The target is an archaeal signal transduction protein with CBS domains, and the chain used here may be only part of the full protein. Its site combines a helical surface, rich in hydrophobic side chains and dotted with lysines, with neighbouring loops.

Target sequence: MMEIKDIMNKDVITLSPEMTIKDAYELFVKNHISGAPVVDPHGKLLGILTTKDILKIIKNRMEDIGIYVFPTPFDFMEVLPIEIPEESKATFESIANTKVGEIMERRVHYVNPDTDIYEALELLVKKGISRLPVVNENKKVVGIITRSDVLKALAKSNEIP

The binder is a 63-residue minibinder with three helices and an acidic tail.

Starting design: DLEELLYKALHNEYAVVRLIHLIFKAAENGNLEEMREYIKVLVYYIRLKEEAEEEDEDEDEDQ

Predicted structure:
């Protein structure tokens, strides 16, 4: 039985709730990630910030200032001109300066280092999420695992040398 | 060009992360033309992504 501790990434990039979204995205770019756990000063899991969640906020704020975002087939993109209103600067600055703690997802799913890999995969698939923080018995973040990490580990364990 | 940038974003979630970061920097620096162009790319990305999500596909599929 393969457990999460055997395959997890122990070098976890984490955020604090006092960081701004701008600071978080500087870290995301630097580290080639699209989301990270949010922790308290002791490393205890408080939430998660993902680009999926930020896009929902951006979409809603753009619609509030008149930038309409309708599902559109690629073939018709050039016939829908987009005017970007002057309010856009202030809107994106407001988002960028928002604290991570104000918009992070607090209902974060996580696993323990002893969790079976198939249980972790089931959670990732069932909840439609791409990553799971790994926490110890004190809810301190000790690792992170992605859907890709789990699938790669399963592919290796199922391939006969 | 705009179509090429959009294509990369649809196939690479990290390109979306970088696009969002560029918008934040352009807004902060007052580079309004650059900011507008990046926002247009983001709008096209969201429009196409929502069109494609009729199947309940995960956003991480372009790793």
């Amino acid at each position: 039985m393969m457990e999460i501790k055997d395959i997890m990434n122990k070098d976890v990039i984490t955020l604090s709730p006092e960081m701004t979204i701008k600071d978080a995205y500087e870290l995301f770019v630097k580290n080639h990630i699209s989301g990270a756990p949010v922790v308290d000063p002791h490393g205890k899991l408080l939430g998660i910030l993902t680009t999926k969640d930020i896009l929902k906020i951006i979409k809603n704020r753009m619609e509030d200032i008149g930038i309409y975002v309708f599902p559109t087939p690629f073939d018709f993109m050039e016939v829908l001109p987009i005017e970007i209103p002057e309010e856009s600067k202030a809107t994106f600055e407001s988002i960028a300066n928002t604290k991570v703690g104000e918009i992070m997802e607090r209902r974060v799913h996580y696993v323990n280092p002893d969790t079976d890999i198939y249980e972790a995969l089931e959670l990732l698939v069932k909840k439609g999420i791409s990553r799971l923080p790994v926490v110890n018995e004190n809810k301190k973040v000790v690792g992170i695992i992605t859907r890709s990490d789990v699938l790669k580990a399963l592919a290796k364990s199922n391939e006969i040398p | 060009d705009l179509e090429e940038l959009l294509y990369k974003a649809l196939h690479n979630e990290y390109a979306v992360v970088r696009l969002i970061h560029l918008i934040f920097k352009a807004a902060e620096n007052g580079n309004l033309e650059e900011m507008r162009e990046y926002i247009k790319v983001l709008v096209y990305y969201i429009r196409l992504k929502e069109e494609a999500e009729e199947e309940d596909e995960d956003e991480d599929e372009d790793q």

At the start, the binder's second helix lies across target Tyr25, Val29, Leu55 and Phe92, while its third runs past target Ile84, Ile82 and Met62 to the loop around Pro71. All structures and effects on binding described here come from computation, and none has been measured. Each step makes two mutations in the incumbent, the best design so far, and is judged against it.

Step 1 introduces Val17Trp and Glu28Leu, and computed binding goes down sharply. The variant has no reliable bound pose, so only the old contacts offer clues. Binder Val17 sits among target Tyr25, Phe28, Ser34 and Thr51, a space that may be too tight for an indole ring. Leucine at 28 also cannot make the glutamate's salt bridge to target Lys22. Either change could contribute, and neither is kept.

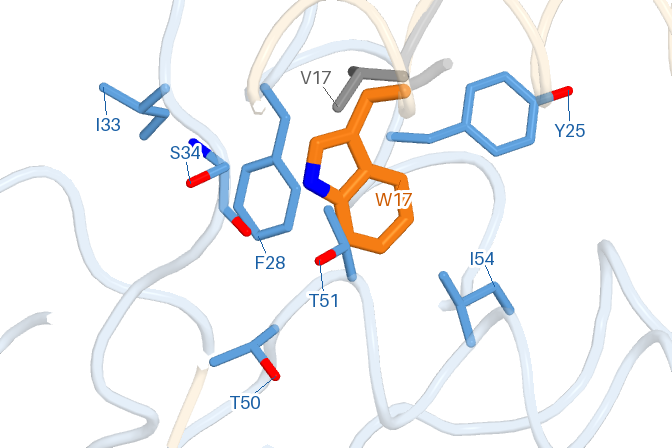
Val17Trp near target Tyr25, Phe28, Ser34 and Thr51, with the old side chain in gray, the new one in orange and target residues in blue. Only one of the repeated predictions is pictured each time, with dashes for its possible hydrogen bonds; the discussion ignores those that don't recur across predictions.

Step 2, Arg18Leu with Ile20Lys, is predicted to be severely damaging. Again the binder cannot be placed with confidence. Its Arg18 only grazes target Val29, whereas its Ile20 rests against target Tyr25, Leu55 and Ile58. Burying a charged amine among those hydrophobic side chains is the likelier problem. The starting design remains the incumbent.

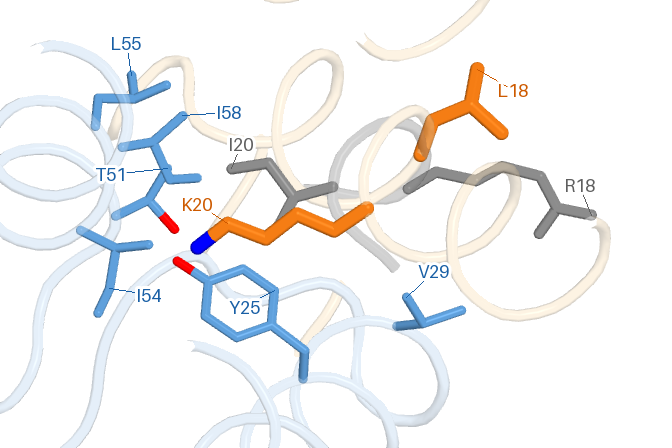
Ile20Lys and Arg18Leu laid onto the earlier pose, with target Tyr25, Val29, Leu55 and Ile58.

With Glu28Ile and Ile46Met in step 3, computed binding goes up. Binder Ile28 trades the salt bridge for packing against target Lys22, whose long aliphatic stem can serve as a hydrophobic partner. Binder Met46 keeps the isoleucine's contacts with target Leu55, Lys59 and Val69 and adds Met62, plausibly because its longer, flexible side chain reaches further. Binder Glu50 loses some packing on target Lys59. The gain cannot be divided between the two mutations, and both enter the new incumbent.

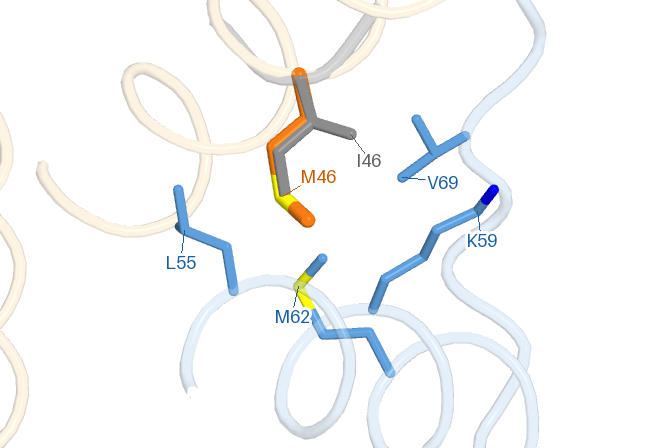
Ile46Met among target Leu55, Lys59, Met62 and Val69.

Step 4 pairs Met35Leu with Glu59Asp and is predicted to be highly damaging. Binder Met35 lies against target Ser88 and Lys89, but the shorter, branched leucine meets target Phe92 instead, and the whole binder shifts. On its second helix, Val17 leaves target Tyr25, His21 leaves Glu26, and Ile20 swaps Ile58 for Thr51 and Ile54. Binder position 59, in the tail, has no persistent contact in either form, so suspicion falls on the leucine. The variant is dropped.

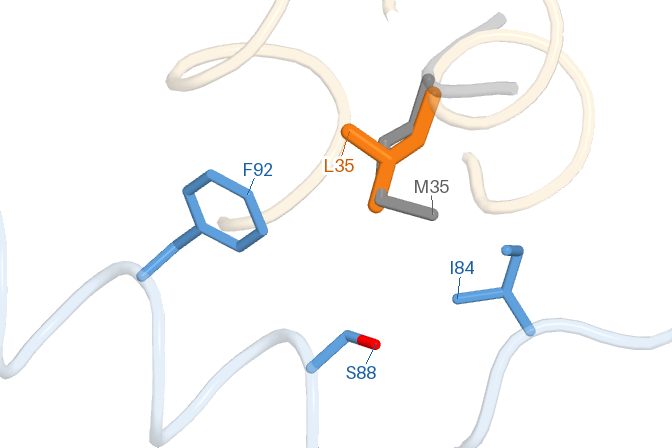
Met35Leu near target Ile84, Ser88 and Phe92, with the two designs superimposed.

Computed binding falls steeply in step 5, which makes Lys40Arg and Met46Gln. Glutamine is close to methionine in length, yet at binder position 46 it holds none of the contacts with target Leu55, Lys59, Met62 and Val69. A polar amide probably suits this greasy patch poorly. The pose moves, with binder Arg40 ending up by target Val79 instead of Ile84, and binder Val16 coming off target Leu55. The incumbent stands.

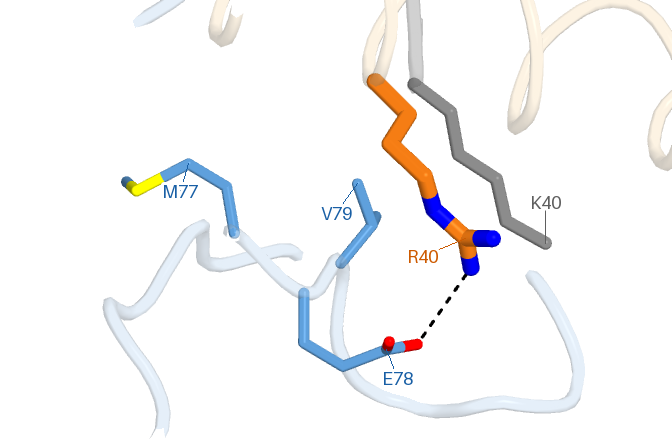
Lys40Arg near target Met77, Glu78 and Val79, with the two designs superimposed.

In step 6, Val17His and Glu51Phe send computed binding down. Binder His17 makes hydrogen bonds to target Thr51 and the backbone of Ile33, but no longer touches Phe28, and nearby binder Glu13 loses its hydrogen bond to target Ser34. Binder Phe51 gives up the glutamate's contacts with target Pro71, Thr72 and Pro73. The new hydrogen bonds apparently do not make up for losses at both ends of the interface, and neither mutation is adopted.

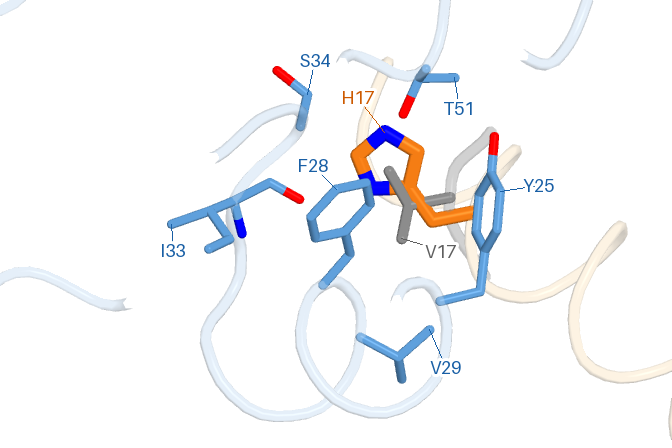
Val17His beside target Tyr25, Phe28, Ile33, Ser34 and Thr51.

Arg36Asn and Lys40Arg, in step 7, are predicted to be tolerated. Both binder positions still touch target Ile84, and Arg40 adds a hydrogen bond to the backbone of target Ile82, with no net benefit. The incumbent is unchanged. Because Lys40Arg does no evident harm here, Met46Gln becomes the more probable cause of the drop in step 5.

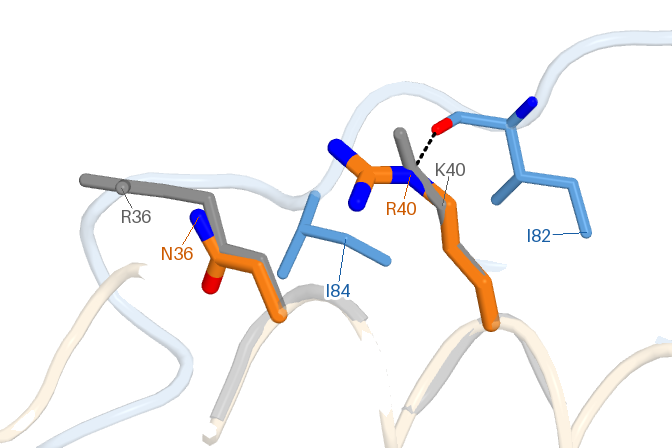
Lys40Arg and Arg36Asn next to target Ile82 and Ile84.

Step 8 brings Lys40Leu and Tyr44Phe, and computed binding stays about level. Binder Leu40 contacts target Ile82 as well as Ile84, while binder Phe44 keeps target Ile82 and picks up Phe74. Further along the helix, binder Glu51 and Glu54 lose contacts with the target loop from Pro71 to Pro73. The gains and losses may simply cancel, and the pair is not carried forward.

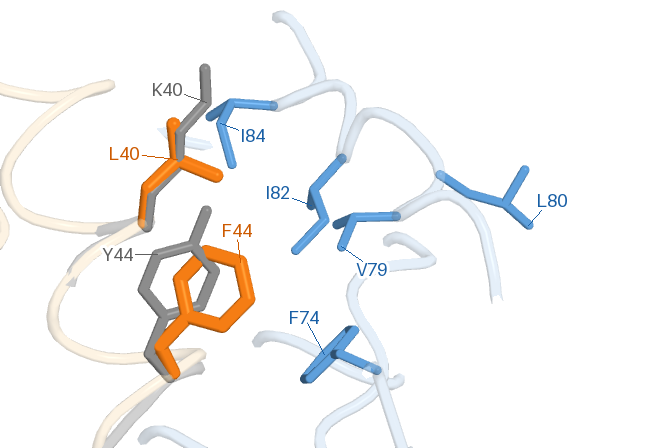
Tyr44Phe and Lys40Leu with target Phe74, Ile82 and Ile84.

For step 9, Met35Leu with Glu51Ala, the prediction is heavy damage. As in step 4, binder Leu35 abandons target Ser88 and Lys89 for Phe92, the pose shifts, and binder Val17 comes away from target Tyr25. Binder Ala51 has no lasting contact with the target. Seeing a similar rearrangement with two different partner mutations suggests that methionine at 35 helps seat the binder. The incumbent is retained.

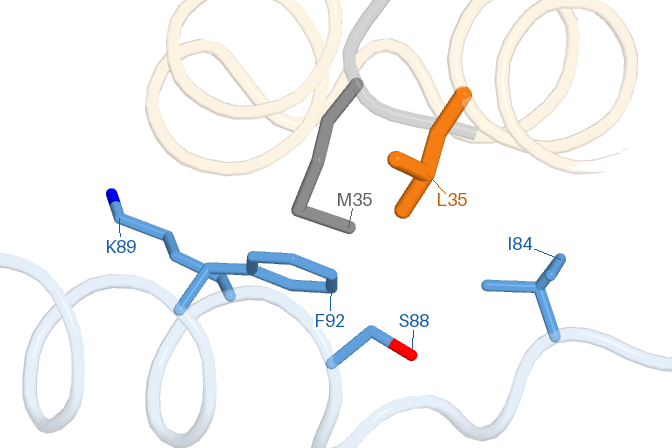
Met35Leu with target Ile84, Ser88, Lys89 and Phe92.

Step 10 tries Leu48Ile and Glu51Asp, which leave computed binding essentially unchanged. Binder Ile48 touches target Phe74 and Met77, where the leucine has no stable contact in this comparison. The shorter Asp51 still reaches target Pro71, Thr72 and Pro73. This end of the third helix seems to accommodate conservative swaps, but they do not displace the incumbent.

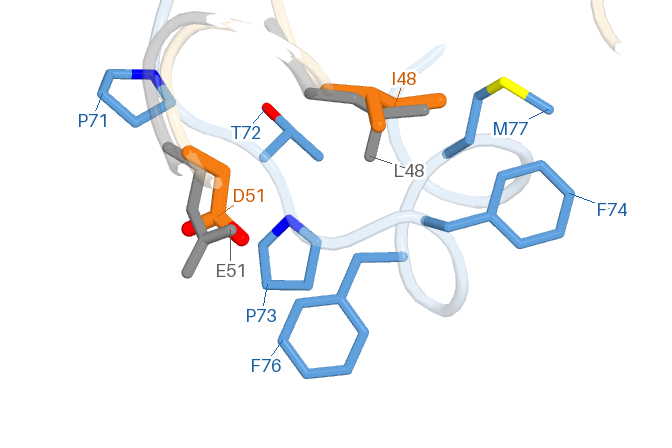
Glu51Asp and Leu48Ile beside target Pro71, Thr72, Pro73, Phe74 and Met77.

Tyr14Gln and Ile23Val make up step 11 and are predicted to be advantageous. Binder Gln14 still lies against target His32, and it adds a hydrogen bond to the backbone of target Ile33. A flexible amide is well suited to reaching exposed backbone groups in a loop. Binder Val23 keeps its contact with target Phe92 despite being a carbon smaller, while binder Val17 loses target Thr51. The hydrogen bond is the most visible explanation, though the valine may also help. Both mutations pass into the new incumbent.

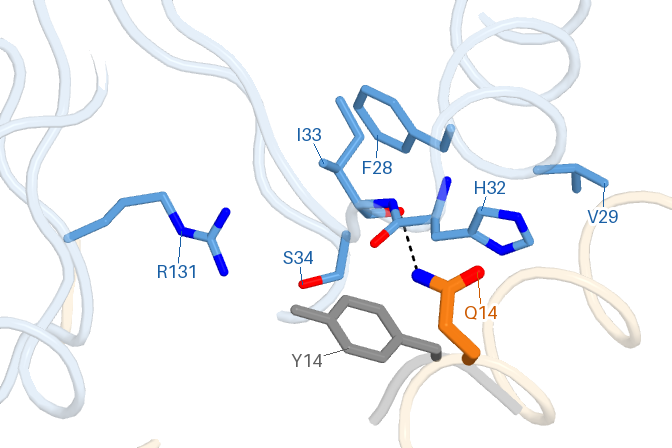
Tyr14Gln near target His32, Ile33 and Ser34.

After Leu42Glu and Glu59Phe in step 12, computed binding drops a long way, and no trustworthy pose emerges. Binder Leu42 normally rests on target Ile58, so a glutamate would put a carboxylate on a hydrophobic surface, much as step 2 did with a positive charge. In this comparison binder Glu59 touches target Lys52, and replacing it may cost something too. The variant is discarded.

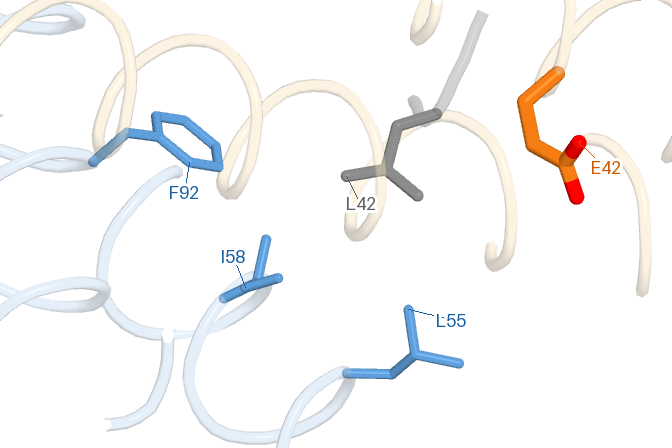
Leu42Glu laid onto the earlier pose, near target Leu55, Ile58 and Phe92.

Step 13 applies Ile28Glu and Met46Ile, reversing step 3, and is predicted to be damaging. Binder Glu28 recovers its salt bridge to target Lys22, and binder Glu13 gains one to target Arg131. However, binder Ile46 no longer reaches target Met62, and binder Val17 loses target Tyr25. The result agrees with step 3 and shows that added salt bridges need not improve a prediction. Ile28 and Met46 stay, their separate contributions still unknown.

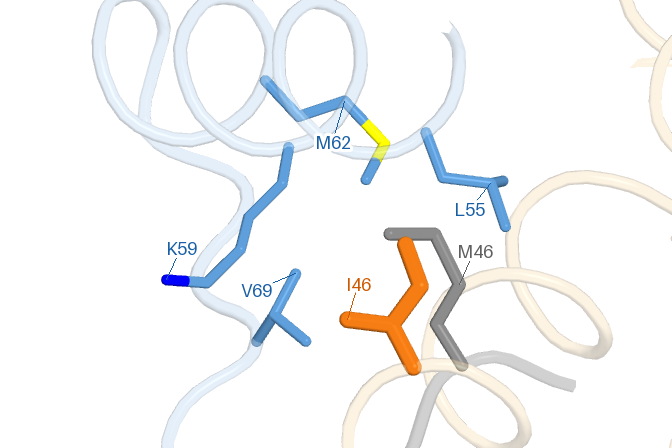
Met46Ile among target Leu55, Lys59, Met62 and Val69.

Val23Phe and Arg47His, in step 14, take computed binding far down. Binder Arg47 is closely tied to a target loop: it hydrogen bonds to the backbone of Tyr68, makes a main-chain hydrogen bond with Thr72, and lies against Val69, Phe70, Thr72 and Ile82. The shorter histidine retains none of this. Binder Phe23 reaches target Ile58 as well as Phe92, but the pose shifts and binder Ile20 loses its own contact with Ile58. A lost anchor, crowding by the new ring, or both could be responsible. The incumbent holds.

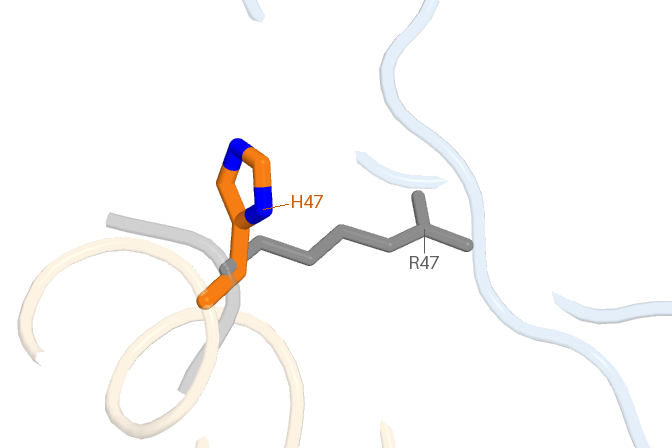
Arg47His, with the two designs superimposed and no target residue close enough to draw.

Step 15, His21Phe with Glu51Gly, is predicted to be tolerated. Binder Phe21 adds target Lys22 and Tyr25 to the histidine's contacts with Glu26 and Val29. Binder Gly51 loses the target loop around Pro71, and binder Arg18 comes off target Val29. Either both mutations matter little or the extra packing offsets the losses. Neither is taken up.

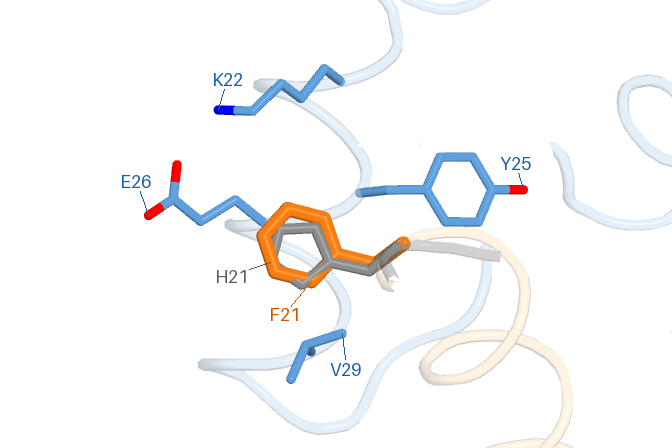
His21Phe against target Lys22, Tyr25, Glu26 and Val29.

Computed binding holds steady with Leu48Ile and Glu51Ala in step 16. Binder Ile48 keeps target Phe74 but not Met77, and even the small Ala51 touches target Pro71, Thr72 and Pro73. The acidic group at 51 therefore looks dispensable, which further implicates Met35Leu in step 9. The incumbent remains in place.

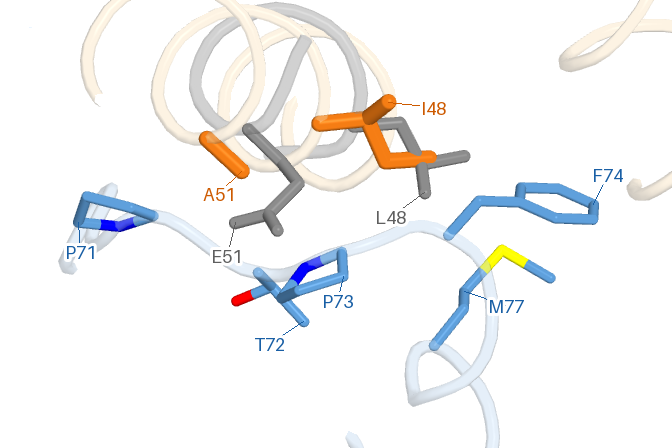
Glu51Ala and Leu48Ile with target Pro71, Thr72, Pro73, Phe74 and Met77.

Step 17 combines Gln14Tyr with Glu61Asp, and computed binding goes down. Binder Tyr14 hydrogen bonds to target His32 and the backbone of Val29, but the bond to the Ile33 backbone is gone. Binder Val17 also loses target Tyr25, and binder Ile20 loses target Ile58. In the tail, binder Glu61 only brushes target Ser130, so its replacement seems the lesser change. Together with step 11, this points to a preference for glutamine at 14, and the glutamine stays.

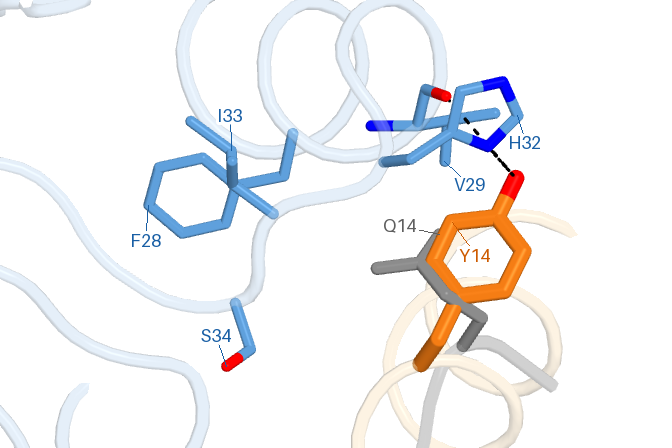
Gln14Tyr beside target Val29, His32 and Ile33.

In step 18, Tyr7Glu and Tyr44Arg make no real difference to computed binding. Binder position 7, on the first helix, has no regular contact before or after. Binder Arg44 loses the tyrosine's packing on target Met77 and Ile82, and several second-helix contacts rearrange. The contacts do not explain why this costs so little. The incumbent is kept.

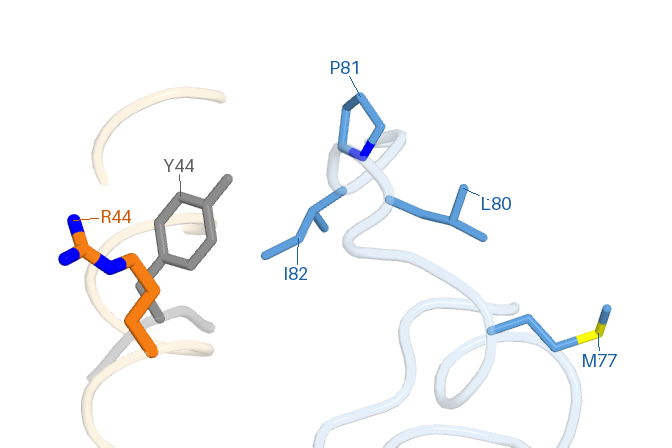
Tyr44Arg near target Met77, Leu80, Pro81 and Ile82.

The best design overall is the incumbent from step 11, carrying Tyr14Gln, Ile23Val, Glu28Ile and Ile46Met. It is predicted to bind better than the starting design, with a confidently modelled interface.

Final design: DLEELLYKALHNEQAVVRLIHLVFKAAINGNLEEMREYIKVLVYYMRLKEEAEEEDEDEDEDQ

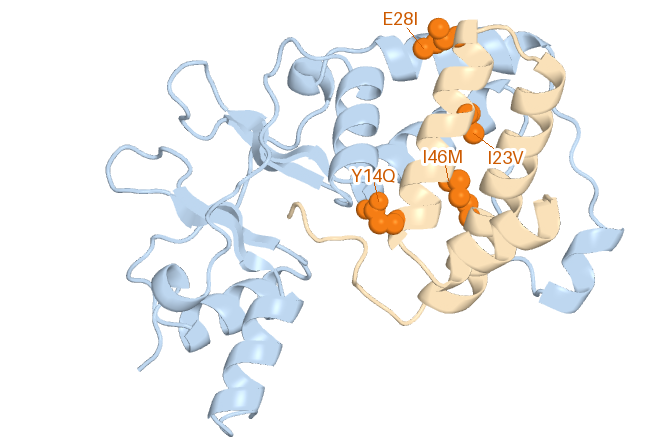
The whole final complex, with the target in pale blue, the binder in pale orange and the side chains that differ from the start as orange spheres.

The predictions favor a binder that covers this target's hydrophobic surface with side chains of well-matched size. On the binder, that means valine at 17 by target Tyr25 and Phe28, isoleucine at 20 and leucine at 42 by target Ile58, and a small aliphatic residue at 23 by target Phe92. Binder Phe24 and Ile39 also lie against that phenylalanine, though neither was varied. Methionine is favored at 35, against target Ser88 and Lys89, and at 46, where it reaches target Met62 and is favored jointly with isoleucine at 28. The polar contacts that appear most useful run to the backbone of target loops, from binder Gln14 to Ile33 and from binder Arg47 to Tyr68.

Binder positions 36, 40, 44 and 48 accept the substitutions tried in suitable pairs, and 51 accepts smaller residues, all without predicted gain. Since mutations always came in pairs, single-position preferences are inferences. They argue against charge at 20 or 42, a polar amide at 46, rings at 17 or 23, leucine at 35, and histidine in place of the long arginine at 47.